Scientist: The target is pallidipin: MKVIIAATLLGILMHAFAEECELMPPGDNFDLEKYFSIPHVYVTHSRNGPKEQVCREYKTTKNSDGTTTTLVTSDYKTGGKPYHSELKCTNTPKSGVKGQFSVECEVPNGNGGKKKIHVETSVIATDYKNYALLQSCTKTESGIADDVLLLQTKKEGVDPGVTSVLKSVNWSLDDWFSRSKVNCDNMK

The starting design is a 64-residue minibinder: MSKFTPEMQRELEEFLEKHGMTPKEAFEKVEEDPGFDDYLAKYMSKEERKRIKRIIAMFFLFLI

This is the structural model for those sequences.
């Protein structure tokens, strides 16, 4: 009886821990209004991949209830087949941590219905104008996919402000997937 | 551990092309089709089936 109870509790803890995202601290003095005022950004680099992560774009609209809606679109080819996706995501600030969000995304499931995906995010750094370094951790029943994305208003190049941020965490974009190396045109 | 490696990328792309599947279709097979393992057994060993199903699931987790 005691062993069974302990195993059940451990199983619950292991499941929750295994499915729980470990978010990096957000930038100091995060300003939610300024961050979500950036209307359109591209994922130009992804730390963990897959490479198609760099074909994502984010378009943001503020809602009247204080939440934020982000339309996340992707256009890519993989395995020789074109693919287009759209995620409609609602960002809700996490309690007590400015710069981290609980994100609920809807994706069409092919028969007129919609599937919901849970994402946890942390805005590690941003200049509120040209770039953001965003941790994005997707949770499903199958597990956790944790990535770090460089979001920029320009499709090409790297904002000079990013270099100092990456140095502070001992990261280099040389090891990251880059939008410049991936064909995000699903029509060719 | 958490990186989708170039080797995984190549294995996935080769699989999808050979079997005529999109990533979404493959993920749905892994998650919802109890006969998918029997289908794969026509083409690959038990260890290869385990690996490709894991690669398919990880791709979907990262990309969605």
């Amino acid at each position: 009886m005691k062993v069974i109870i302990a195993a059940t509790l451990l199983g619950i803890l292991m499941h929750a821990f295994a499915e729980e995202c470990e978010l990096m601290p957000p930038g100091d003095n995060f300003d939610l209004e300024k961050y979500f005022s950036i209307p359109h950004v591209y994922v130009t680099h992804s730390r963990n991949g897959p490479k198609e992560q760099v074909c994502r774009e984010y378009k943001t609209t503020k809602n009247s209830d204080g939440t934020t809606t982000t339309l996340v679109t992707s256009d890519y080819k993989t395995g020789g087949k074109p693919y287009h996706s759209e995620l409609k995501c609602t960002n809700t600030p996490k309690s007590g941590v400015k710069g981290q969000f609980s994100v609920e995304c809807e994706v069409p499931n092919g028969n007129g219905g919609k599937k919901k995906i849970h994402v946890e995010t942390s805005v590690i750094a941003t200049d509120y104008k040209n770039y953001a370094l965003l941790q994005s951790c997707t949770k499903t029943e199958s597990g956790i996919a944790d990535d770090v994305l460089l979001l920029q208003t320009k499709k090409e190049g790297v904002d000079p402000g990013v270099t100092s941020v990456l140095k502070s965490v001992n990261w280099s974009l040389d090891d990251w997937f880059s939008r410049s190396k991936v064909n995000c045109d699903n029509m060719k | 551990m958490s990186k989708f490696t170039p080797e995984m990328q190549r294995e996935l792309e080769e699989f999808l092309e050979k079997h005529g599947m999109t990533p979404k279709e493959a993920f749905e097979k892994v998650e919802e089709d109890p006969g998918f393992d029997d289908y794969l057994a026509k083409y690959m060993s038990k260890e290869e089936r385990k690996r490709i199903k894991r690669i398919i699931a990880m791709f979907f987790l990262f990309l969605i």

How does it sit?

Colleague: Every structure and binding outcome here is computed rather than measured. The binder's Phe59, Leu61, Phe62 and Leu63, on helix 4, and its terminal Ile64 lie against the target's strands and adjoining loops. Binder Phe4 meets the target's Asn48 to Pro50 loop, while helices 1 and 2 reach target Thr78.

Scientist: Binder Lys24, on helix 2, only grazes target Tyr83 and Pro108 to Gly110. Does K24Q weaken or strengthen the predicted association?

Colleague: Strengthens it, so this becomes the parent sequence. Gln24 hydrogen-bonds to the backbone of target Pro108, and binder Pro23 settles against target Tyr83. Better seating of helix 2 may outweigh the contacts helix 1 loses with target Lys51.

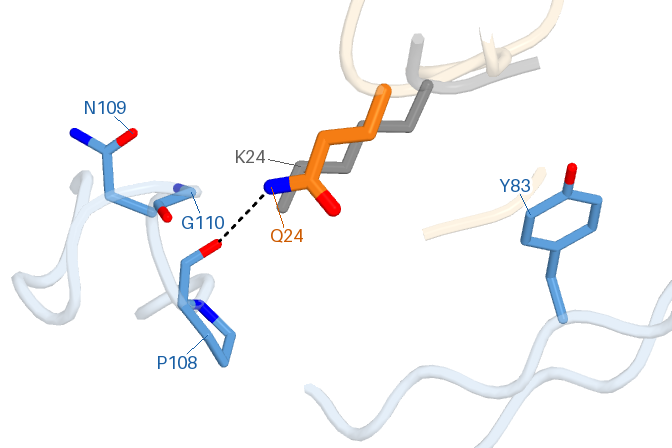
K24Q beside target Tyr83, Pro108 and Asn109, with the old side chain gray, the new one orange and target residues blue. These views use one predicted model apiece and draw its polar contacts as dashes; the text follows the consensus of the predictions, so the two can differ.

Scientist: Binder Leu61 rests against target Ile117, Thr138 and Thr140. Up, down, or flat: binding after L61N?

Colleague: Down, in the prediction, so leucine stays. Asn61 hydrogen-bonds to target Thr138, Thr140 and Ser142 but leaves Ile117. Those polar bonds probably cannot repay the lost hydrophobic packing.

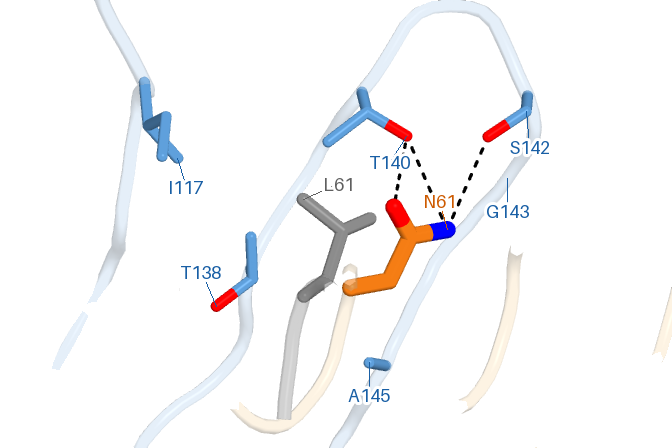
L61N among target Ile117, Thr138, Thr140 and Ser142.

Scientist: Binder Glu13, on helix 1, skims target Thr78 and Gly79, and Ala57, on helix 4, touches target Ser142. How do E13D and A57V together look for binding?

Colleague: Promising: predicted binding improves, and both join the parent sequence. Asp13 hydrogen-bonds to Thr78 and the Gly79 backbone, while Val57 still meets Ser142. Binder Gln9 and Leu16 also engage Thr78. The shorter acid may fit this turn better, but neither edit can take the credit alone.

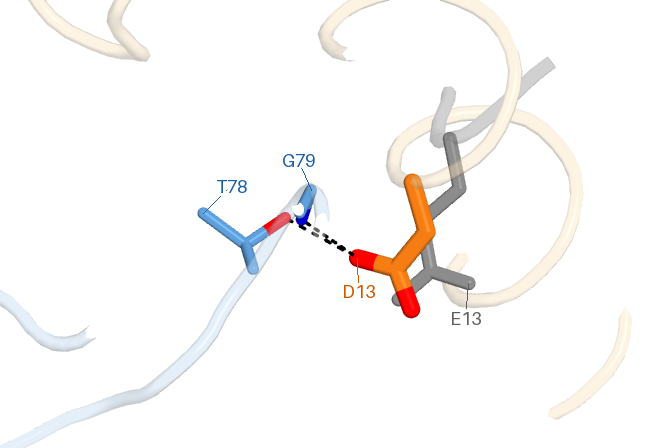
E13D beside target Thr78 and Gly79.

Scientist: Binder Phe4, in the opening loop, lies on target Pro50 and pairs backbones with Asn48. Any binding benefit from F4M?

Colleague: None. It's a large predicted liability. Met4 keeps the backbone bond and touches target Gly49 and Pro50, while binder Gln9 shifts away from target Thr78. The local contacts hardly explain so large a drop, though a flat ring may suit proline better than a flexible chain does.

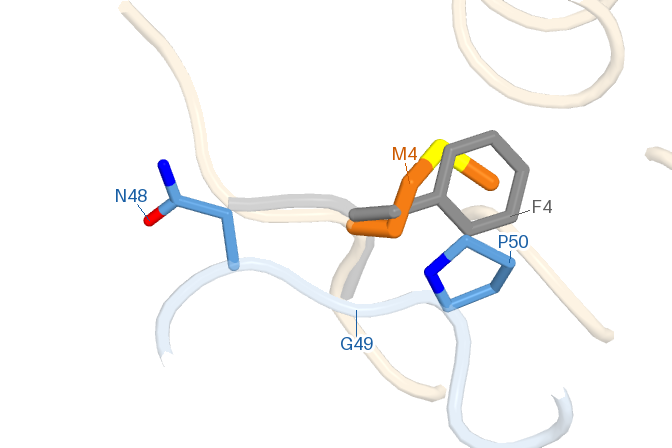
F4M against target Asn48, Gly49 and Pro50.

Scientist: Binder Thr22, in the loop before helix 2, touches target Tyr83. Can you tell me whether T22W improves or worsens binding?

Colleague: Worsens it greatly, by prediction. Trp22 reaches target Lys81 as well as Tyr83, but binder Asp13 and Leu16 lose their packing against target Thr78. The bulky ring may nudge helix 1 out of place.

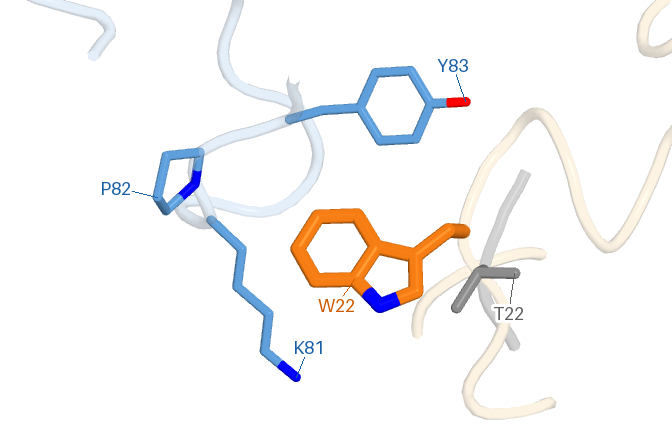
T22W near target Lys81, Pro82 and Tyr83.

Scientist: Binder Glu28, on helix 2, contacts target Asn109 and hydrogen-bonds to the Gly110 backbone. Does E28L weaken or strengthen the association?

Colleague: Strengthens it in the model, and the parent sequence takes it on. Leu28 lies against target Asn109 and Lys115, plausibly favoring the lysine's hydrocarbon stem. Salt bridges also appear from binder Lys3 to target Asp175 and from binder Glu17 to target Lys81, so the gain may be spread out.

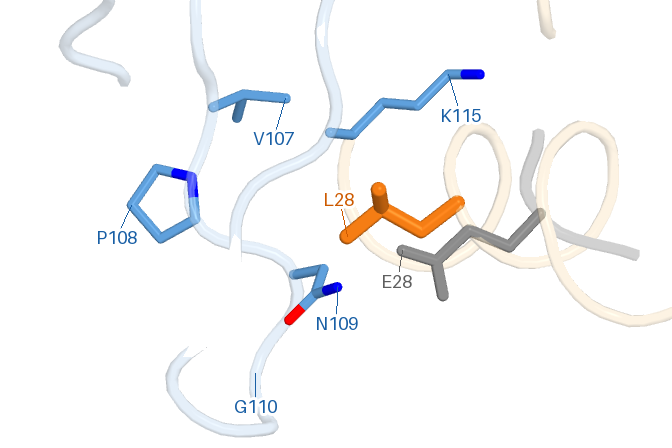
E28L beside target Asn109, Gly110 and Lys115.

Scientist: On helix 1, binder Gln9 and Asp13 both hydrogen-bond to target Thr78, and Asp13 also to Gly79. Is binding up, down, or flat after Q9F with D13N?

Colleague: Sharply down, as computed. Both new residues touch Thr78 without hydrogen-bonding to it, although Asn13 keeps the Gly79 bond and Phe9 meets target Glu52. The salt bridges to target Asp175 and Lys81 also go. Thr78 seems to need hydrogen-bond partners, but the edits' effects cannot be separated.

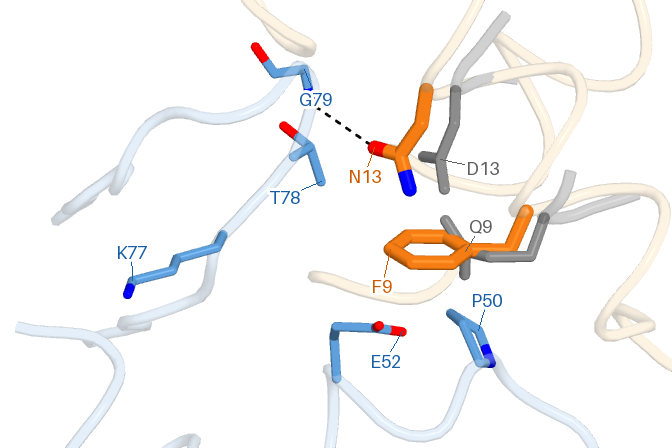
Q9F and D13N near target Glu52, Thr78 and Gly79.

Scientist: Binder Met58, on helix 4, scarcely reaches target Ile144 and Ala145. Any binding benefit from M58Q?

Colleague: No predicted benefit, no harm, so the parent sequence keeps methionine. Gln58 hydrogen-bonds to the Ile144 backbone, which may merely replace a bond to water.

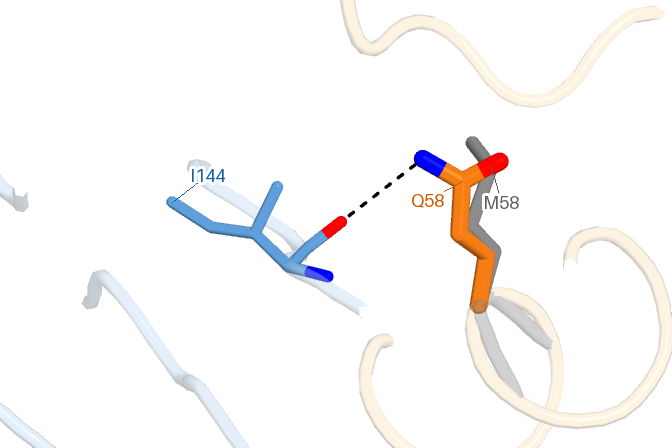
M58Q beside target Ile144.

Scientist: Binder Glu32, on helix 2, leans on target Lys115. Does E32R improve or worsen binding?

Colleague: Neither; the prediction looks neutral, and the edit is not kept. Arg32 only brushes target Asn109, and binder Lys3 loses its salt bridge. Tolerance of a charge reversal suggests position 32 contributes little.

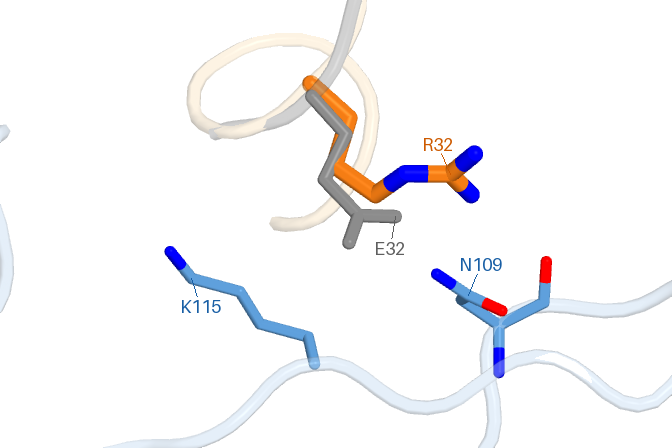
E32R near target Asn109 and Lys115.

Scientist: Binder Phe4 and Phe62 share the target's Asn48 to Pro50 loop, and Phe62 also meets target Ala145, Asp147 and Arg56. How does F4R with F62Y look for binding?

Colleague: Poor; predicted binding deteriorates badly. Arg4 keeps Pro50 but loses the backbone pairing with Asn48. Tyr62 retains Pro50 and Ala145 while leaving Asn48, Gly49 and Asp147. The hold on that loop appears to loosen, though this design alone cannot say which edit is responsible.

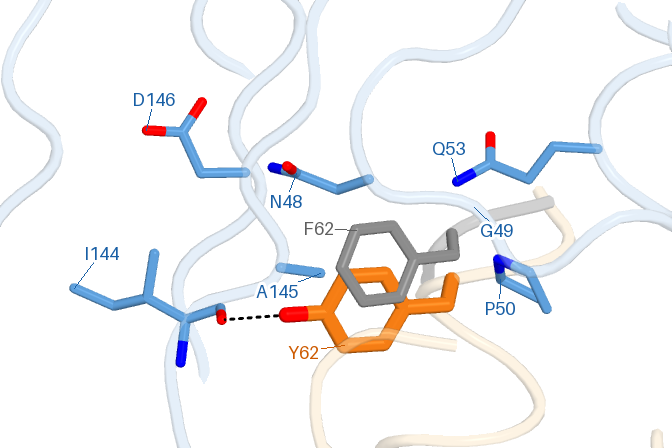
F62Y among target Asn48, Pro50, Gln53 and Ala145.

Scientist: The binder's terminal Ile64 nestles against target Leu87 and Ile117, with a backbone hydrogen bond to Tyr58. Any binding benefit from I64D?

Colleague: None. It's a major liability in the model. Asp64 still touches Leu87 but loses Ile117, and the backbone bond moves to target Arg56. Placing a charge among hydrophobic side chains is probably costly.

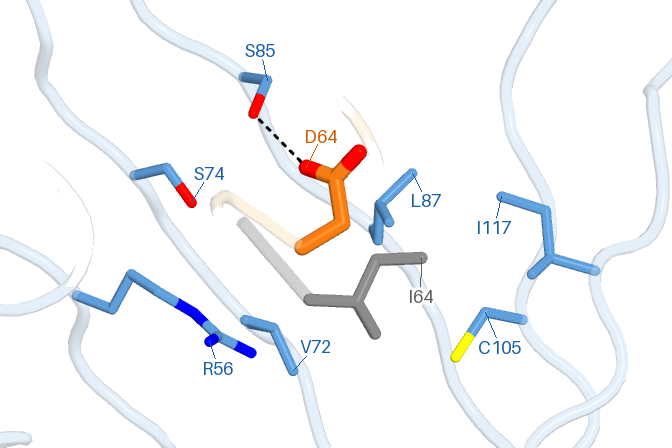
I64D near target Arg56, Leu87 and Ile117.

Scientist: Binder Leu16, on helix 1, now makes only glancing contact with target Thr78. Does L16Y weaken or strengthen the association?

Colleague: Weakens it greatly, by prediction. Tyr16 presses against Thr78, but binder Glu17 loses its salt bridge, and binder Leu63 loses target Val54 and Ser74. The larger ring may disturb how the surrounding interface sits.

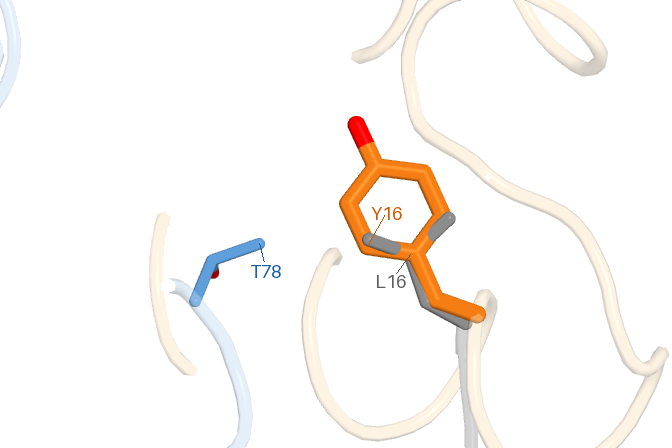
L16Y beside target Thr78.

Scientist: Binder Lys3 touches target Asn48 and pairs with Asp175, near the like charge of Lys51. Binder Pro23, on helix 2, rests on target Tyr76 and Tyr83. Up, down, or flat: binding after K3W with P23W?

Colleague: Far down, as predicted. Neither tryptophan can be placed reliably, so contacts offer no explanation. Crowding at the tyrosines or loss of the salt bridge is only a guess.

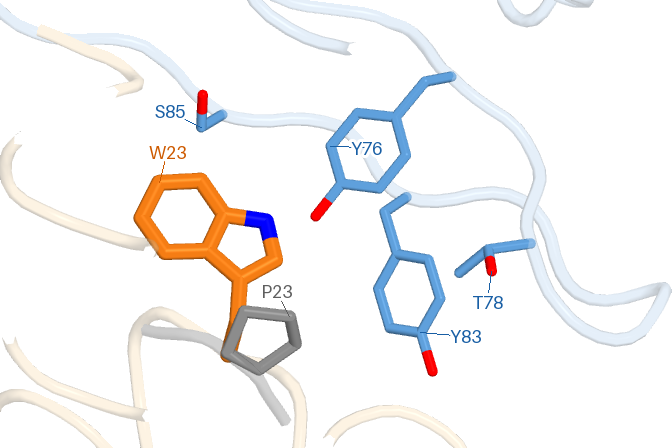
P23W near target Tyr76, Thr78 and Tyr83.

Scientist: Binder Phe62 sits between the target's Asn48 to Pro50 loop and its Ala145 and Asp147. How does F62W look for binding?

Colleague: Poor; modelled binding deteriorates. Trp62 keeps the same partners, while binder Leu61 trades target Ile144 for Ala145. The contacts don't clearly explain the loss, but the double ring may be too large.

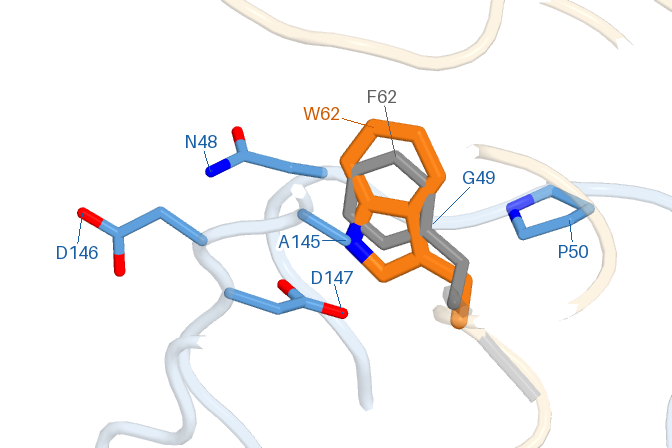
F62W among target Asn48, Pro50, Ala145 and Asp147.

Scientist: Binder Ser2, in the opening loop, just brushes target Asn48, and Phe62 occupies the site just described. Does S2Q with F62Y improve or worsen binding?

Colleague: Neither; it is predicted to be neutral, and the parent sequence stands. Gln2 remains peripheral, and Tyr62 keeps phenylalanine's contacts. That points toward F4R as the trouble in the earlier pair, although F62Y never appears alone.

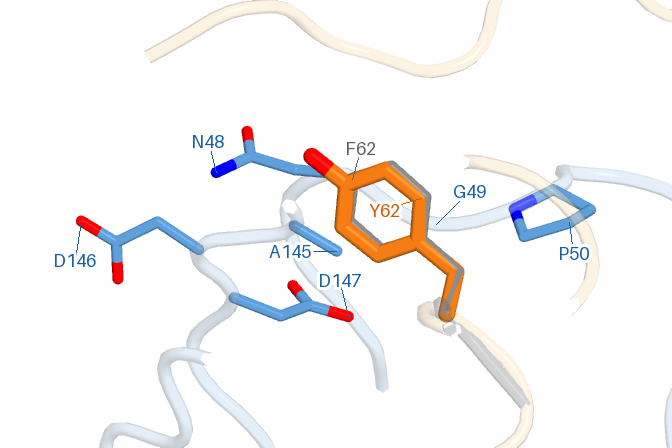
F62Y beside target Asn48, Pro50, Ala145 and Asp147.

Scientist: Which design is best overall?

Colleague: The one carrying K24Q, E13D, A57V and E28L. Its predicted binding is far better than the start's, and its interface is modelled with confidence: MSKFTPEMQRELDEFLEKHGMTPQEAFLKVEEDPGFDDYLAKYMSKEERKRIKRIIVMFFLFLI

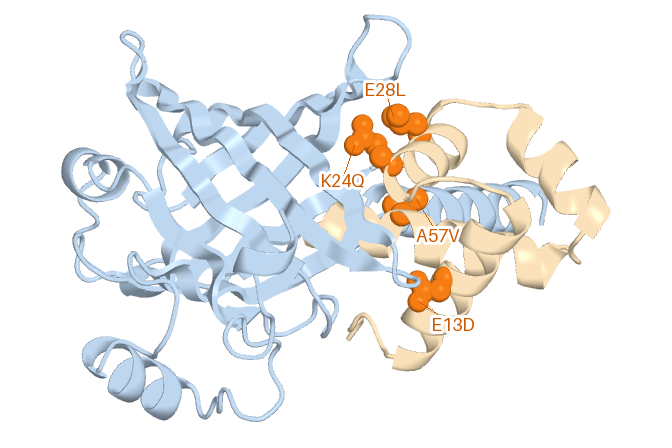
The whole final complex, with the target pale blue, the binder pale orange and the side chains changed by E13D, K24Q, E28L and A57V as orange spheres.

Scientist: So what does this target want from a binder?

Colleague: The predictions favor hydrophobic side chains at binder positions 61 and 64, against target Ile117 and its neighbors. Around target Pro50 they favor phenylalanine at binder position 4 and a single aromatic ring at 62. On helix 1 they prefer hydrogen-bonding Gln9 and Asp13 facing target Thr78, though Asp13's gain is seen only alongside Val57. On helix 2 they prefer Gln24 for the target's Pro108 backbone and Leu28 beside target Lys115. Binder positions 2, 32 and 58 look more forgiving.

They argue against polar or charged replacements for the hydrophobic anchors, and against large rings at binder positions 16 and 22 or tryptophan at 62. An added contact seems to help little when it unseats the packing around it.